Mutating a nanobody against a GH12 glycosyl hydrolase

The surface covered by this nanobody combined a stretch of strands, bearing aromatic and acidic side chains, with loops rich in tryptophan, serine and glycine. It belonged to a GH12 family glycosyl hydrolase domain-containing protein from Actinomycetes. All structures and binding outcomes described here were computed, and none is an experimental measurement.

Target sequence: TNWQWSGQSNSVKSYSSIILGWHWGWQRPNTELPVRLSANRSIPTTWSYEVTGSGTMNVAYDLWLHNESNPGASSGPSDEIMIWPYKSGGAGPAGTLQANVNIGGGNWDLYRGWIDAGNGTGWNVFSFVRTSNTTSVNFNLRDFTGNLVNRGWLSSNKYLSSVQAGTEVFTGNGQLNTHSYWVDVQ

Starting nanobody: QVQLQESGGGLVQAGGSLRLSCAAAGRAVSELNMGWFRQAPGKEREFVGTMDSSGTEIYYADSVKGRFIISRDNAKNTVYLQMNSLKPEDTAVYYCAAAVAHHGFGGFFNYWGQGTQVTVSS

Here is the predicted structure of the unmutated complex.
Amino acid sequence: TNWQWSGQSNSVKSYSSIILGWHWGWQRPNTELPVRLSANRSIPTTWSYEVTGSGTMNVAYDLWLHNESNPGASSGPSDEIMIWPYKSGGAGPAGTLQANVNIGGGNWDLYRGWIDAGNGTGWNVFSFVRTSNTTSVNFNLRDFTGNLVNRGWLSSNKYLSSVQAGTEVFTGNGQLNTHSYWVDVQ
Amino acid sequence: QVQLQESGGGLVQAGGSLRLSCAAAGRAVSELNMGWFRQAPGKEREFVGTMDSSGTEIYYADSVKGRFIISRDNAKNTVYLQMNSLKPEDTAVYYCAAAVAHHGFGGFFNYWGQGTQVTVSS
């Protein structure tokens, strides 16, 4: 499935995201997601953008994983994977630095943490933070999930339920202007 | 801990309007991602709409878009679902749901109210 978007996202203390799959406890139909990691599906993606503003922020893919193939509104995710090709203003991910890796032509610091969501719920978070900013990427999401599986940190029995892409603004102002975006589950 | 209590359900004629309220306690609604869901007898719970913690990212299911409006009153710590142009197929128990807004993109709802019945008669 091929999904493309171009346009401007304006965000102050909020974010815009392009969503494939599960979001807010529901799923869009006909997206090829969720997909079990053990099915080893190739998920190529490209994203070209520009960033303006003076705040603390990132530009990131945000991937969600579940233990079940049909997550609903109350289905807590088991894992979150973030891929940050861009950050500014001192933004940093949750967790602690674990490794430095090369994936998809980029160099990434890999962080591992835990998100406590309250009410007895939470999930593992893994963040690949590019060591230098870029405004254009062309890589395969499978290489990121595969890295975590190979480390034994993520079970290949889990389902990738959502691929989201956008910006988080932590303080100040930030604007993400997407020139092109494409993701496909092959 | 977050507690949610829905109110405002009842019997209404087709074409009519009804406003549901979801009173939150334990956290300010400005710290919560909020959602409305509904469940008709014998059917799975279905998404109606959501509002993020900033109050600016609001999404609706296609079946209700243009007829239902989510809003909130931070001073009363309450989220509303204004339901207009009601149809018999809108008959369901409506649930308010919340999650603490600790992460920007994703979310699921881990706090739920007990539900309020809406019945739309023809």
């Amino acid at each position: 499935t091929n999904w493309q978007w171009s346009g401007q996202s304006n965000s102050v203390k909020s974010y815009s995201s392009i969503i494939l799959g599960w979001h807010w406890g529901w799923q869009r139909p006909n997206t090829e997601l969720p997909v079990r990691l053990s099915a080893n599906r190739s998920i190529p993606t490209t994203w070209s953008y520009e960033v303006t503003g003076s705040g603390t922020m990132n530009v990131a893919y945000d991937l969600w994983l579940h233990n079940e193939s049909n997550p609903g509104a109350s289905s807590g995710p088991s894992d979150e994977i973030m891929i940050w090709p861009y950050k500014s203003g001192g933004a940093g991910p949750a967790g602690t630095l674990q490794a430095n890796v090369n994936i998809g032509g980029g160099n990434w610091d890999l962080y591992r943490g835990w998100i406590d969501a309250g009410n007895g719920t939470g999930w593992n978070v893994f963040s690949f933070v590019r060591t230098s900013n870029t405004t254009s990427v062309n890589f395969n999401l499978r290489d990121f999930t595969g890295n975590l599986v190979n480390r034994g940190w993520l079970s290949s029995n889990k389902y990738l339920s959502s691929v989201q892409a956008g910006t988080e603004v932590f303080t100040g102002n930030g604007q993400l202007n997407t020139h092109s975006y494409w993701v496909d589950v092959q | 801990q977050v507690q949610l209590q829905e109110s405002g359900g009842g019997l209404v004629q087709a074409g009519g309007s009804l406003r549901l309220s979801c009173a939150a306690a334990g956290r300010a609604v400005s710290e919560l991602n909020m959602g409305w869901f509904r469940q008709a007898p014998g059917k799975e719970r279905e998404f109606v709409g959501t509002m993020d913690s900033s109050g600016t990212e609001i999404y609706y299911a296609d079946s209700v878009k243009g007829r239902f409006i989510i809003s909130r009153d931070n001073a009363k710590n309450t989220v509303y679902l204004q339901m207009n142009s009601l149809k018999p197929e809108d008959t369901a128990v409506y649930y308010c749901a919340a999650a603490v807004a600790h992460h920007g993109f994703g979310g699921f709802f881990n706090y739920w109210g007990q539900g309020t019945q809406v019945t739309v008669s023809s």

Residues are numbered sequentially along each chain, without an antibody numbering scheme. The nanobody made most of its contacts through its third binding loop, CDR3, with help from CDR1, CDR2 and the framework. Each variant was made from the best design so far, called the reference, and compared with it. Mutated positions always belong to the binder.

The first variant changed V to R at position 100 and H to R at position 103, both in CDR3. V100 had no steady contact, while H103 rested on target I115. Predicted binding was greatly improved, and the pair became part of the reference. R100 formed a salt bridge with target D116, hydrogen bonded to its backbone and packed on A117. R103 formed salt bridges with target E80 and E168 and lay against Y15, D62 and M82. Long, positive side chains probably suited these acidic patches, though neither mutation was tried alone.

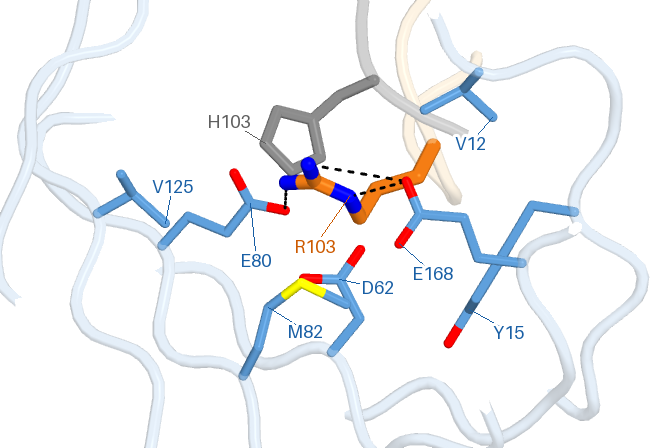
H to R at position 103 near target Y15, D62, E80 and E168, with the old side chain gray, the new one orange and target residues blue. Each close-up shows one of several predicted models, with close polar atoms joined by dashes; some don't hold up in repeat predictions, and the text doesn't count them.

Next came N to G at position 110 in CDR3. The asparagine had hydrogen bonded to target T121 and the backbone of A117 and G118, and packed on N119. This variant ranked higher and was carried forward. Glycine kept only a backbone hydrogen bond to N119, but the pose shifted, bringing binder R45, F47 and D52 against target A73, W24 and Y15, respectively. Removing the side chain may have let the nanobody settle in a way that outweighed the lost bonds.

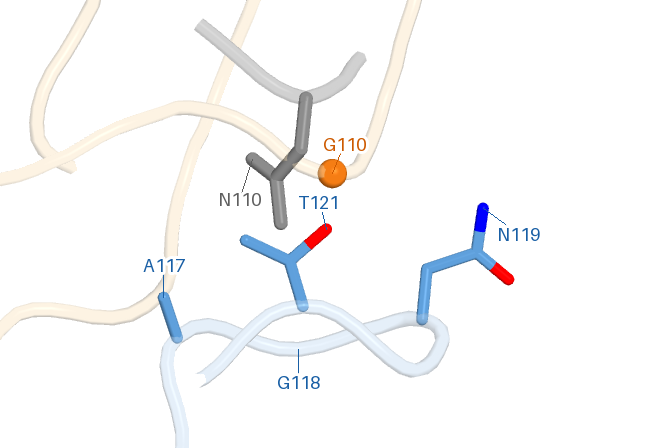
N to G at position 110, beside target A117, G118, N119 and T121.

Y to S at position 59 in CDR2 was paired with F to W at position 108 in CDR3. Y59 had packed on target I19 and H23, and F108 on W22, W24, G25 and the loop from A73 to P77. Predicted binding was improved, so both mutations stayed. S59 only grazed H23, W108 covered nearly the same residues as before, and binder F105 gained a backbone hydrogen bond to target H23. The broader ring may have filled its site better, or the serine may have relieved crowding.

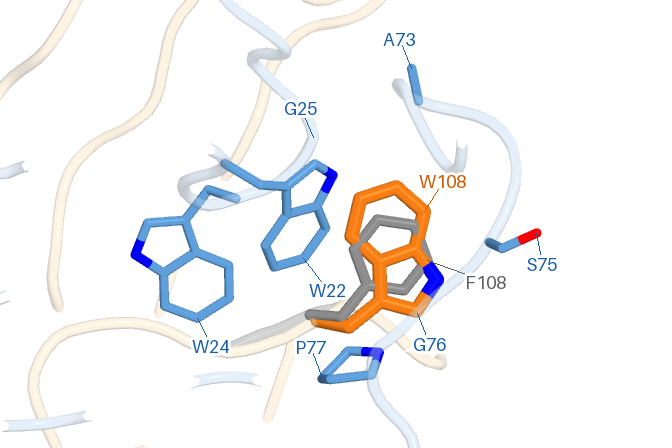
F to W at position 108, among target W22, W24, A73 and P77.

Another variant changed G to R at position 104 and G to W at position 106. The backbone of G104 had hydrogen bonded to target E168, while G106 lightly brushed Y15, H23, W24, W64 and W123. It ranked far lower, with no reliable binding pose. Two bulky side chains may have overcrowded the tip of CDR3 or prevented a turn that depended on glycine's flexibility.

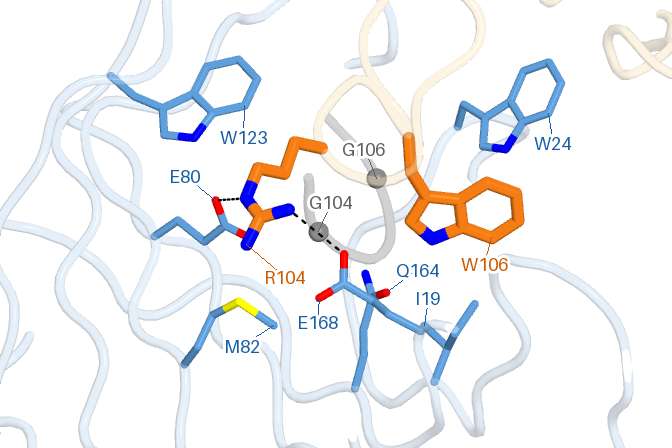
G to R at position 104 and G to W at position 106, with target W24, E80, W123 and E168.

F to R at position 105 came with F to L at position 109. F105 had nestled among target Y15, S17, A60, D62, M82 and the strand from Q164 to E168, with backbone hydrogen bonds to H23 and D62. F109 had packed on target W24. Predicted binding was sharply reduced, and the nanobody could not be placed with confidence. Despite the nearby acids, arginine may have been a poor substitute for a flat ring, and leucine removed another aromatic contact.

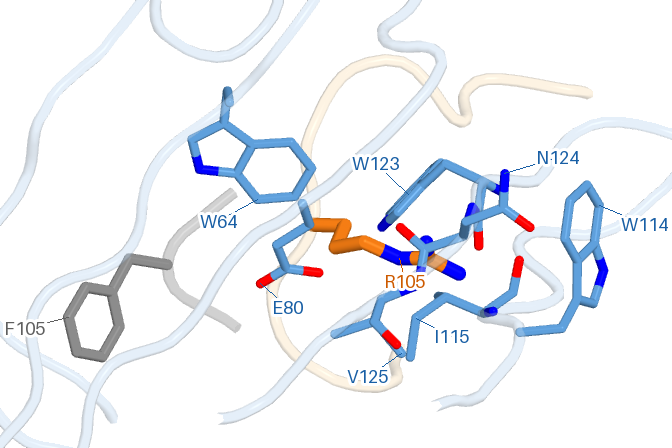
F to R at position 105, overlaid on the reference pose, with target W64, E80 and W123.

The next pair was R to S at position 100 and F to M at position 105. R100 had held target D116 by a salt bridge and lain along A117 and G118, while F105 occupied its pocket on the strands. The variant fell far below the reference, and its pose was uncertain. Serine could not supply the charge, and flexible methionine lacked the ring's shape. Either loss could have been responsible.

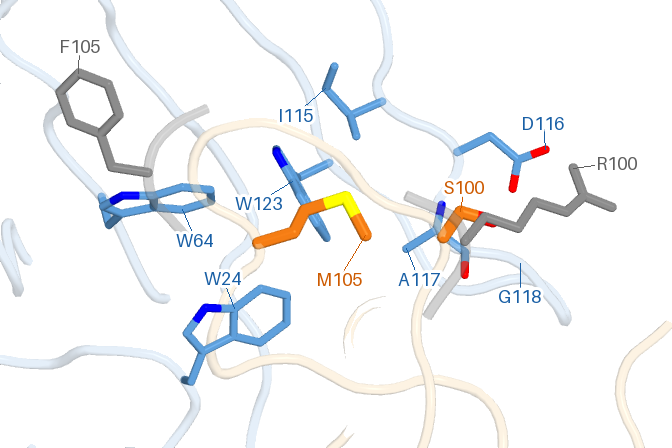
R to S at position 100 and F to M at position 105, overlaid on the reference pose, with target W24, D116, A117 and W123.

F to L at position 105 was then combined with G to N at position 107. F105 had packed between target Y15 and its neighboring strands, whereas G107 made only glancing contact with W22, W24, W64, P77 and W123. Predicted binding dropped steeply, and no dependable pose emerged. Leucine may have underfilled the pocket, while asparagine added polar bulk among the target's tryptophans.

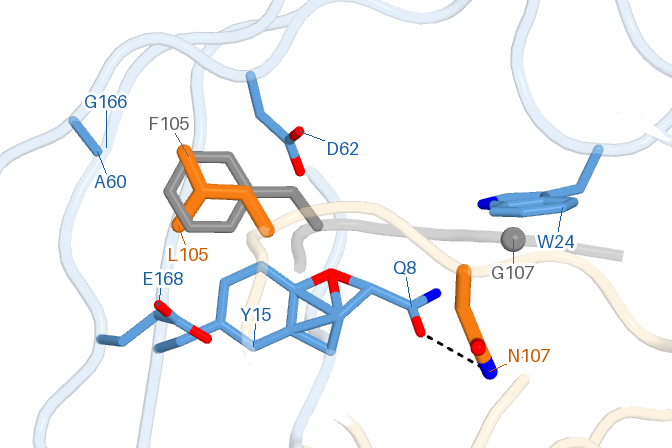
F to L at position 105 and G to N at position 107, with target Y15, W24, D62 and E168.

In CDR2, T to W at position 50 accompanied a CDR3 mutation, Y to F at position 111. T50 had touched target W24, and Y111 had packed on G118 and N119 and hydrogen bonded to the N119 backbone. This variant ranked much lower. W50 still met W24, and F111 packed on A117 through N119 without the hydrogen bond. Binder R100 also lost its backbone bond and packing with target A117. The missing tyrosine hydroxyl or the extra bulk at 50 may have unsettled these contacts.

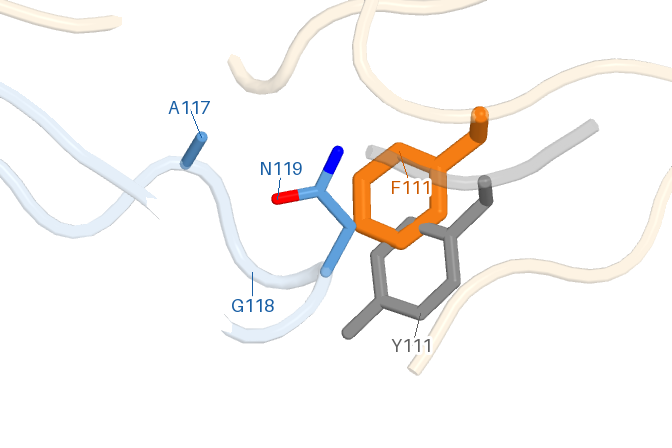
Y to F at position 111, next to target A117, G118 and N119.

S to G at position 54 in CDR2 was tried with W to F at position 108. S54 had only skimmed target K13 and S14, while W108 spanned W22, W24, G25, A73 and S75 through P77. Predicted binding was greatly reduced. G54 gained a backbone hydrogen bond to K13, and F108 picked up S74 and T121 but left W24 and G25. That loss may have mattered, but earlier references had tolerated phenylalanine here, so the contacts did not fully explain the size of the drop.

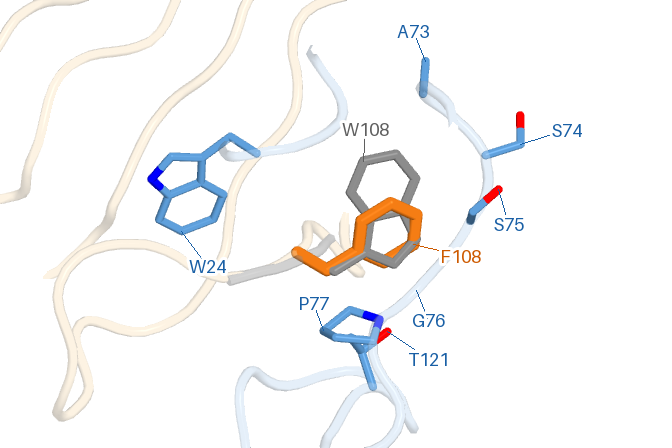
W to F at position 108, with target W24, A73, P77 and T121.

W to M at position 108 and Y to L at position 111 replaced two CDR3 rings. W108 had bridged the target loops carrying W24 and P77, and Y111 had rested on G118 and N119. The result ranked far lower and lacked a trustworthy pose. Both replacements were hydrophobic, but they probably offered too little flat surface, and leucine could not make the tyrosine's hydrogen bond.

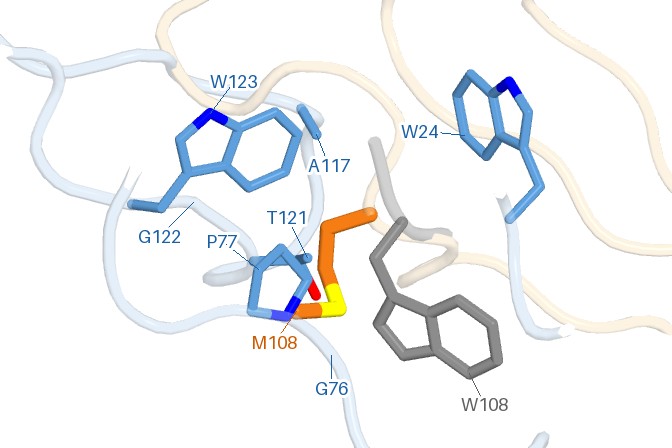
W to M at position 108, overlaid on the reference pose, with target W24, P77 and W123.

The following variant carried G to S at position 104 and G to L at position 107. G104 had bonded to target E168 through its backbone, and G107 had sat lightly against the tryptophans around W24. Predicted binding was much reduced, with no well-defined pose. Serine could in principle make the same backbone bond, so crowding or a changed loop shape at either position seemed the likelier cause.

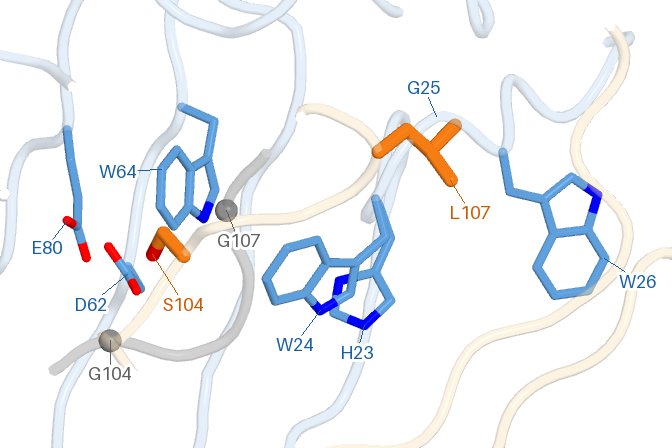
G to S at position 104 and G to L at position 107, overlaid on the reference pose, with target W24, D62 and W64.

N to S at position 33 in CDR1 was joined by G to N at position 104. N33 had packed on target W24, and G104 had made its backbone bond to E168. The pair ranked well below the reference, by a large margin, and the binding position was unresolved. Shortening residue 33 may have loosened the hold on W24, or a side chain at 104 may have distorted CDR3.

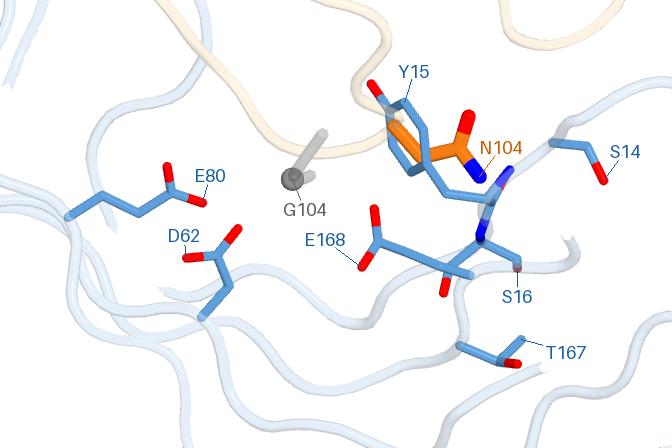
G to N at position 104, overlaid on the reference pose, with target Y15, D62 and E168.

Then came R to H at position 103 with G to P at position 110. In the current reference, R103 formed a salt bridge with target E168, hydrogen bonded to the G92 backbone and packed on P93 and F170. G110 had its backbone bond to target N119. Predicted binding fell sharply, leaving no credible pose. Histidine is shorter and usually uncharged, while proline stiffens the backbone and lacks an amide hydrogen, so either could have disrupted the interface.

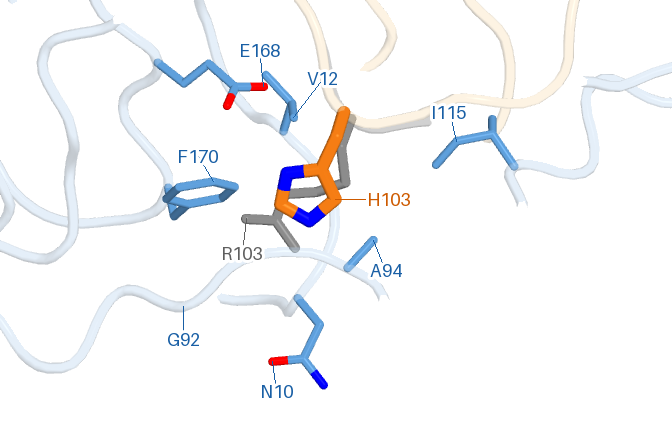
R to H at position 103, with target G92, E168 and F170.

F to V at position 105 was made alone. The phenylalanine had reached across target Y15, A60, D62, M82 and Q164 through E168. The variant ranked far lower, and no pose was convincing. This one mutation was enough for the loss, probably because short, branched valine could not fill the pocket.

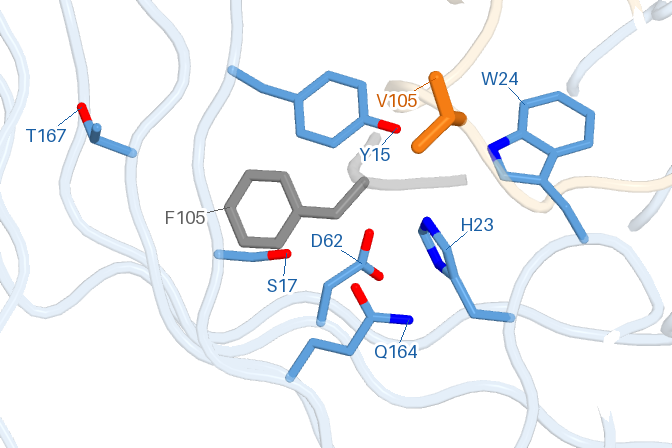
F to V at position 105, overlaid on the reference pose, with target Y15, S17, D62 and Q164.

F to Y at position 105 and Y to F at position 111 added a hydroxyl to one ring and removed it from another. F105 had occupied the pocket by target Y15, and Y111 had bonded to the N119 backbone. Predicted binding was heavily reduced. The pose shifted, and Y105 lay on target W24 instead of in the pocket, while F111 kept its packing but lost the hydrogen bond. The pocket may have lacked room for a hydroxyl, though the mutation at 111 could share the responsibility.

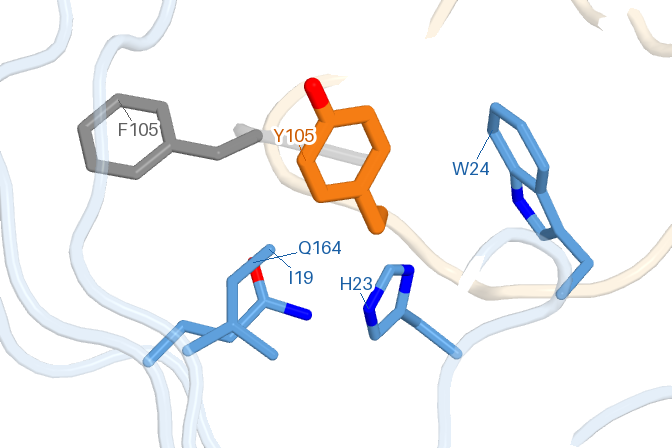
F to Y at position 105, with the old binder overlaid on the new pose, near target I19, H23, W24 and Q164.

G to P at position 107 was combined with G to L at position 110. G107 had brushed the target's tryptophans and P77, and G110 had bonded to N119 through its backbone. This variant ranked much lower and could not be positioned reliably. Proline may have forced a different turn, and leucine restored bulk where removing it had helped.

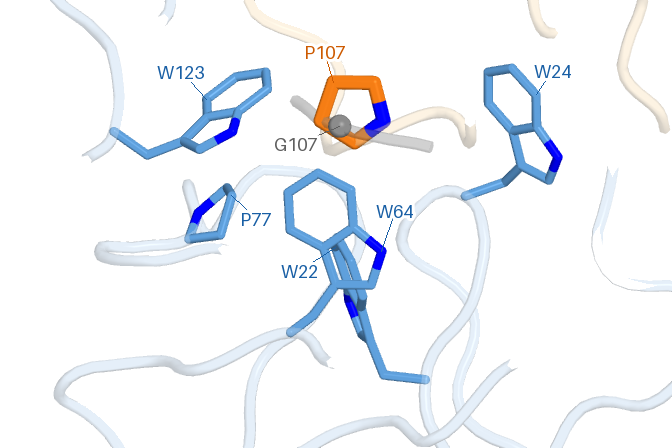
G to P at position 107, among target W22, W24, W64, P77 and W123.

G to A at position 107 added just a methyl group where glycine had grazed target W22, W24, W64, P77 and W123. Predicted binding was greatly reduced, with no reliable pose. As with asparagine, leucine and proline here, the likely reason was too little room or a backbone shape accessible mainly to glycine. Sparse contacts had not meant the position was free to change.

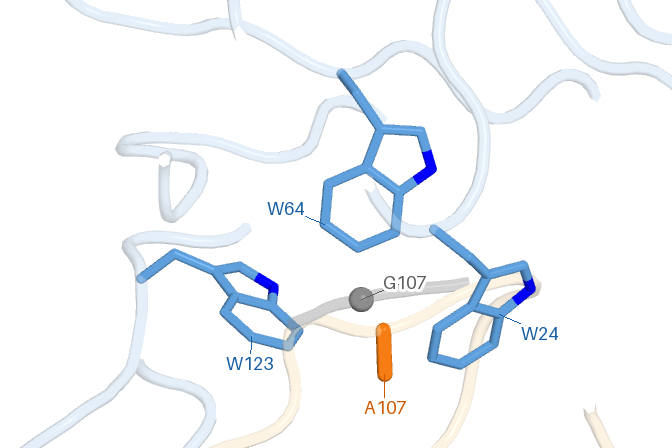
G to A at position 107, beside target W24, W64 and W123.

The best design overall came from the third variant and carried S59, R100, R103, W108 and G110. It ranked far higher than the start, and its predicted interface was confident.

Final nanobody: QVQLQESGGGLVQAGGSLRLSCAAAGRAVSELNMGWFRQAPGKEREFVGTMDSSGTEISYADSVKGRFIISRDNAKNTVYLQMNSLKPEDTAVYYCAAARAHRGFGGWFGYWGQGTQVTVSS

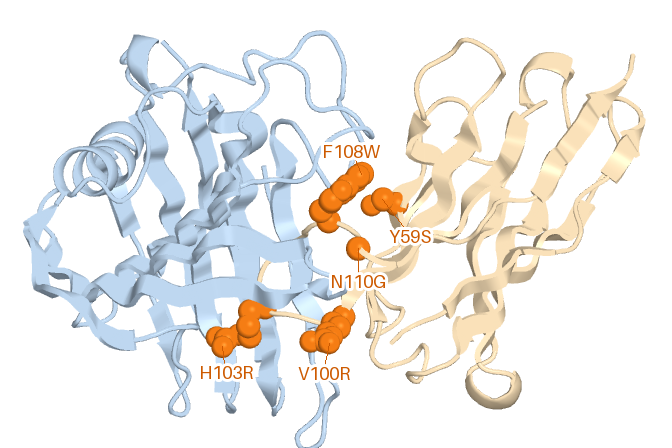
The final complex, with the target pale blue, the binder pale orange and side chains that differ from the start as orange spheres.

Against this target, the predictions favored a CDR3 that combined aromatic packing with well-placed positive charge. They favored phenylalanine at binder position 105 for the pocket around target Y15, A60 and M82, and a large ring at 108 between target W24 and P77. Arginines at 100 and 103 suited target D116 and E168, and tyrosine at 111 offered a hydrogen bond to the N119 backbone. Binder N33, F47, T50 and F109 completed the packing around target W24.

The predictions also favored glycine at 107 and 110, and probably at 104 and 106, although those two were only changed alongside other positions. They argued against replacing the rings with aliphatic side chains, giving up the arginines or the hydroxyl at 111, or adding bulk at the glycines. The firmest evidence came from the single mutations, which supported keeping the ring at 105 and having no side chain at 107 or 110.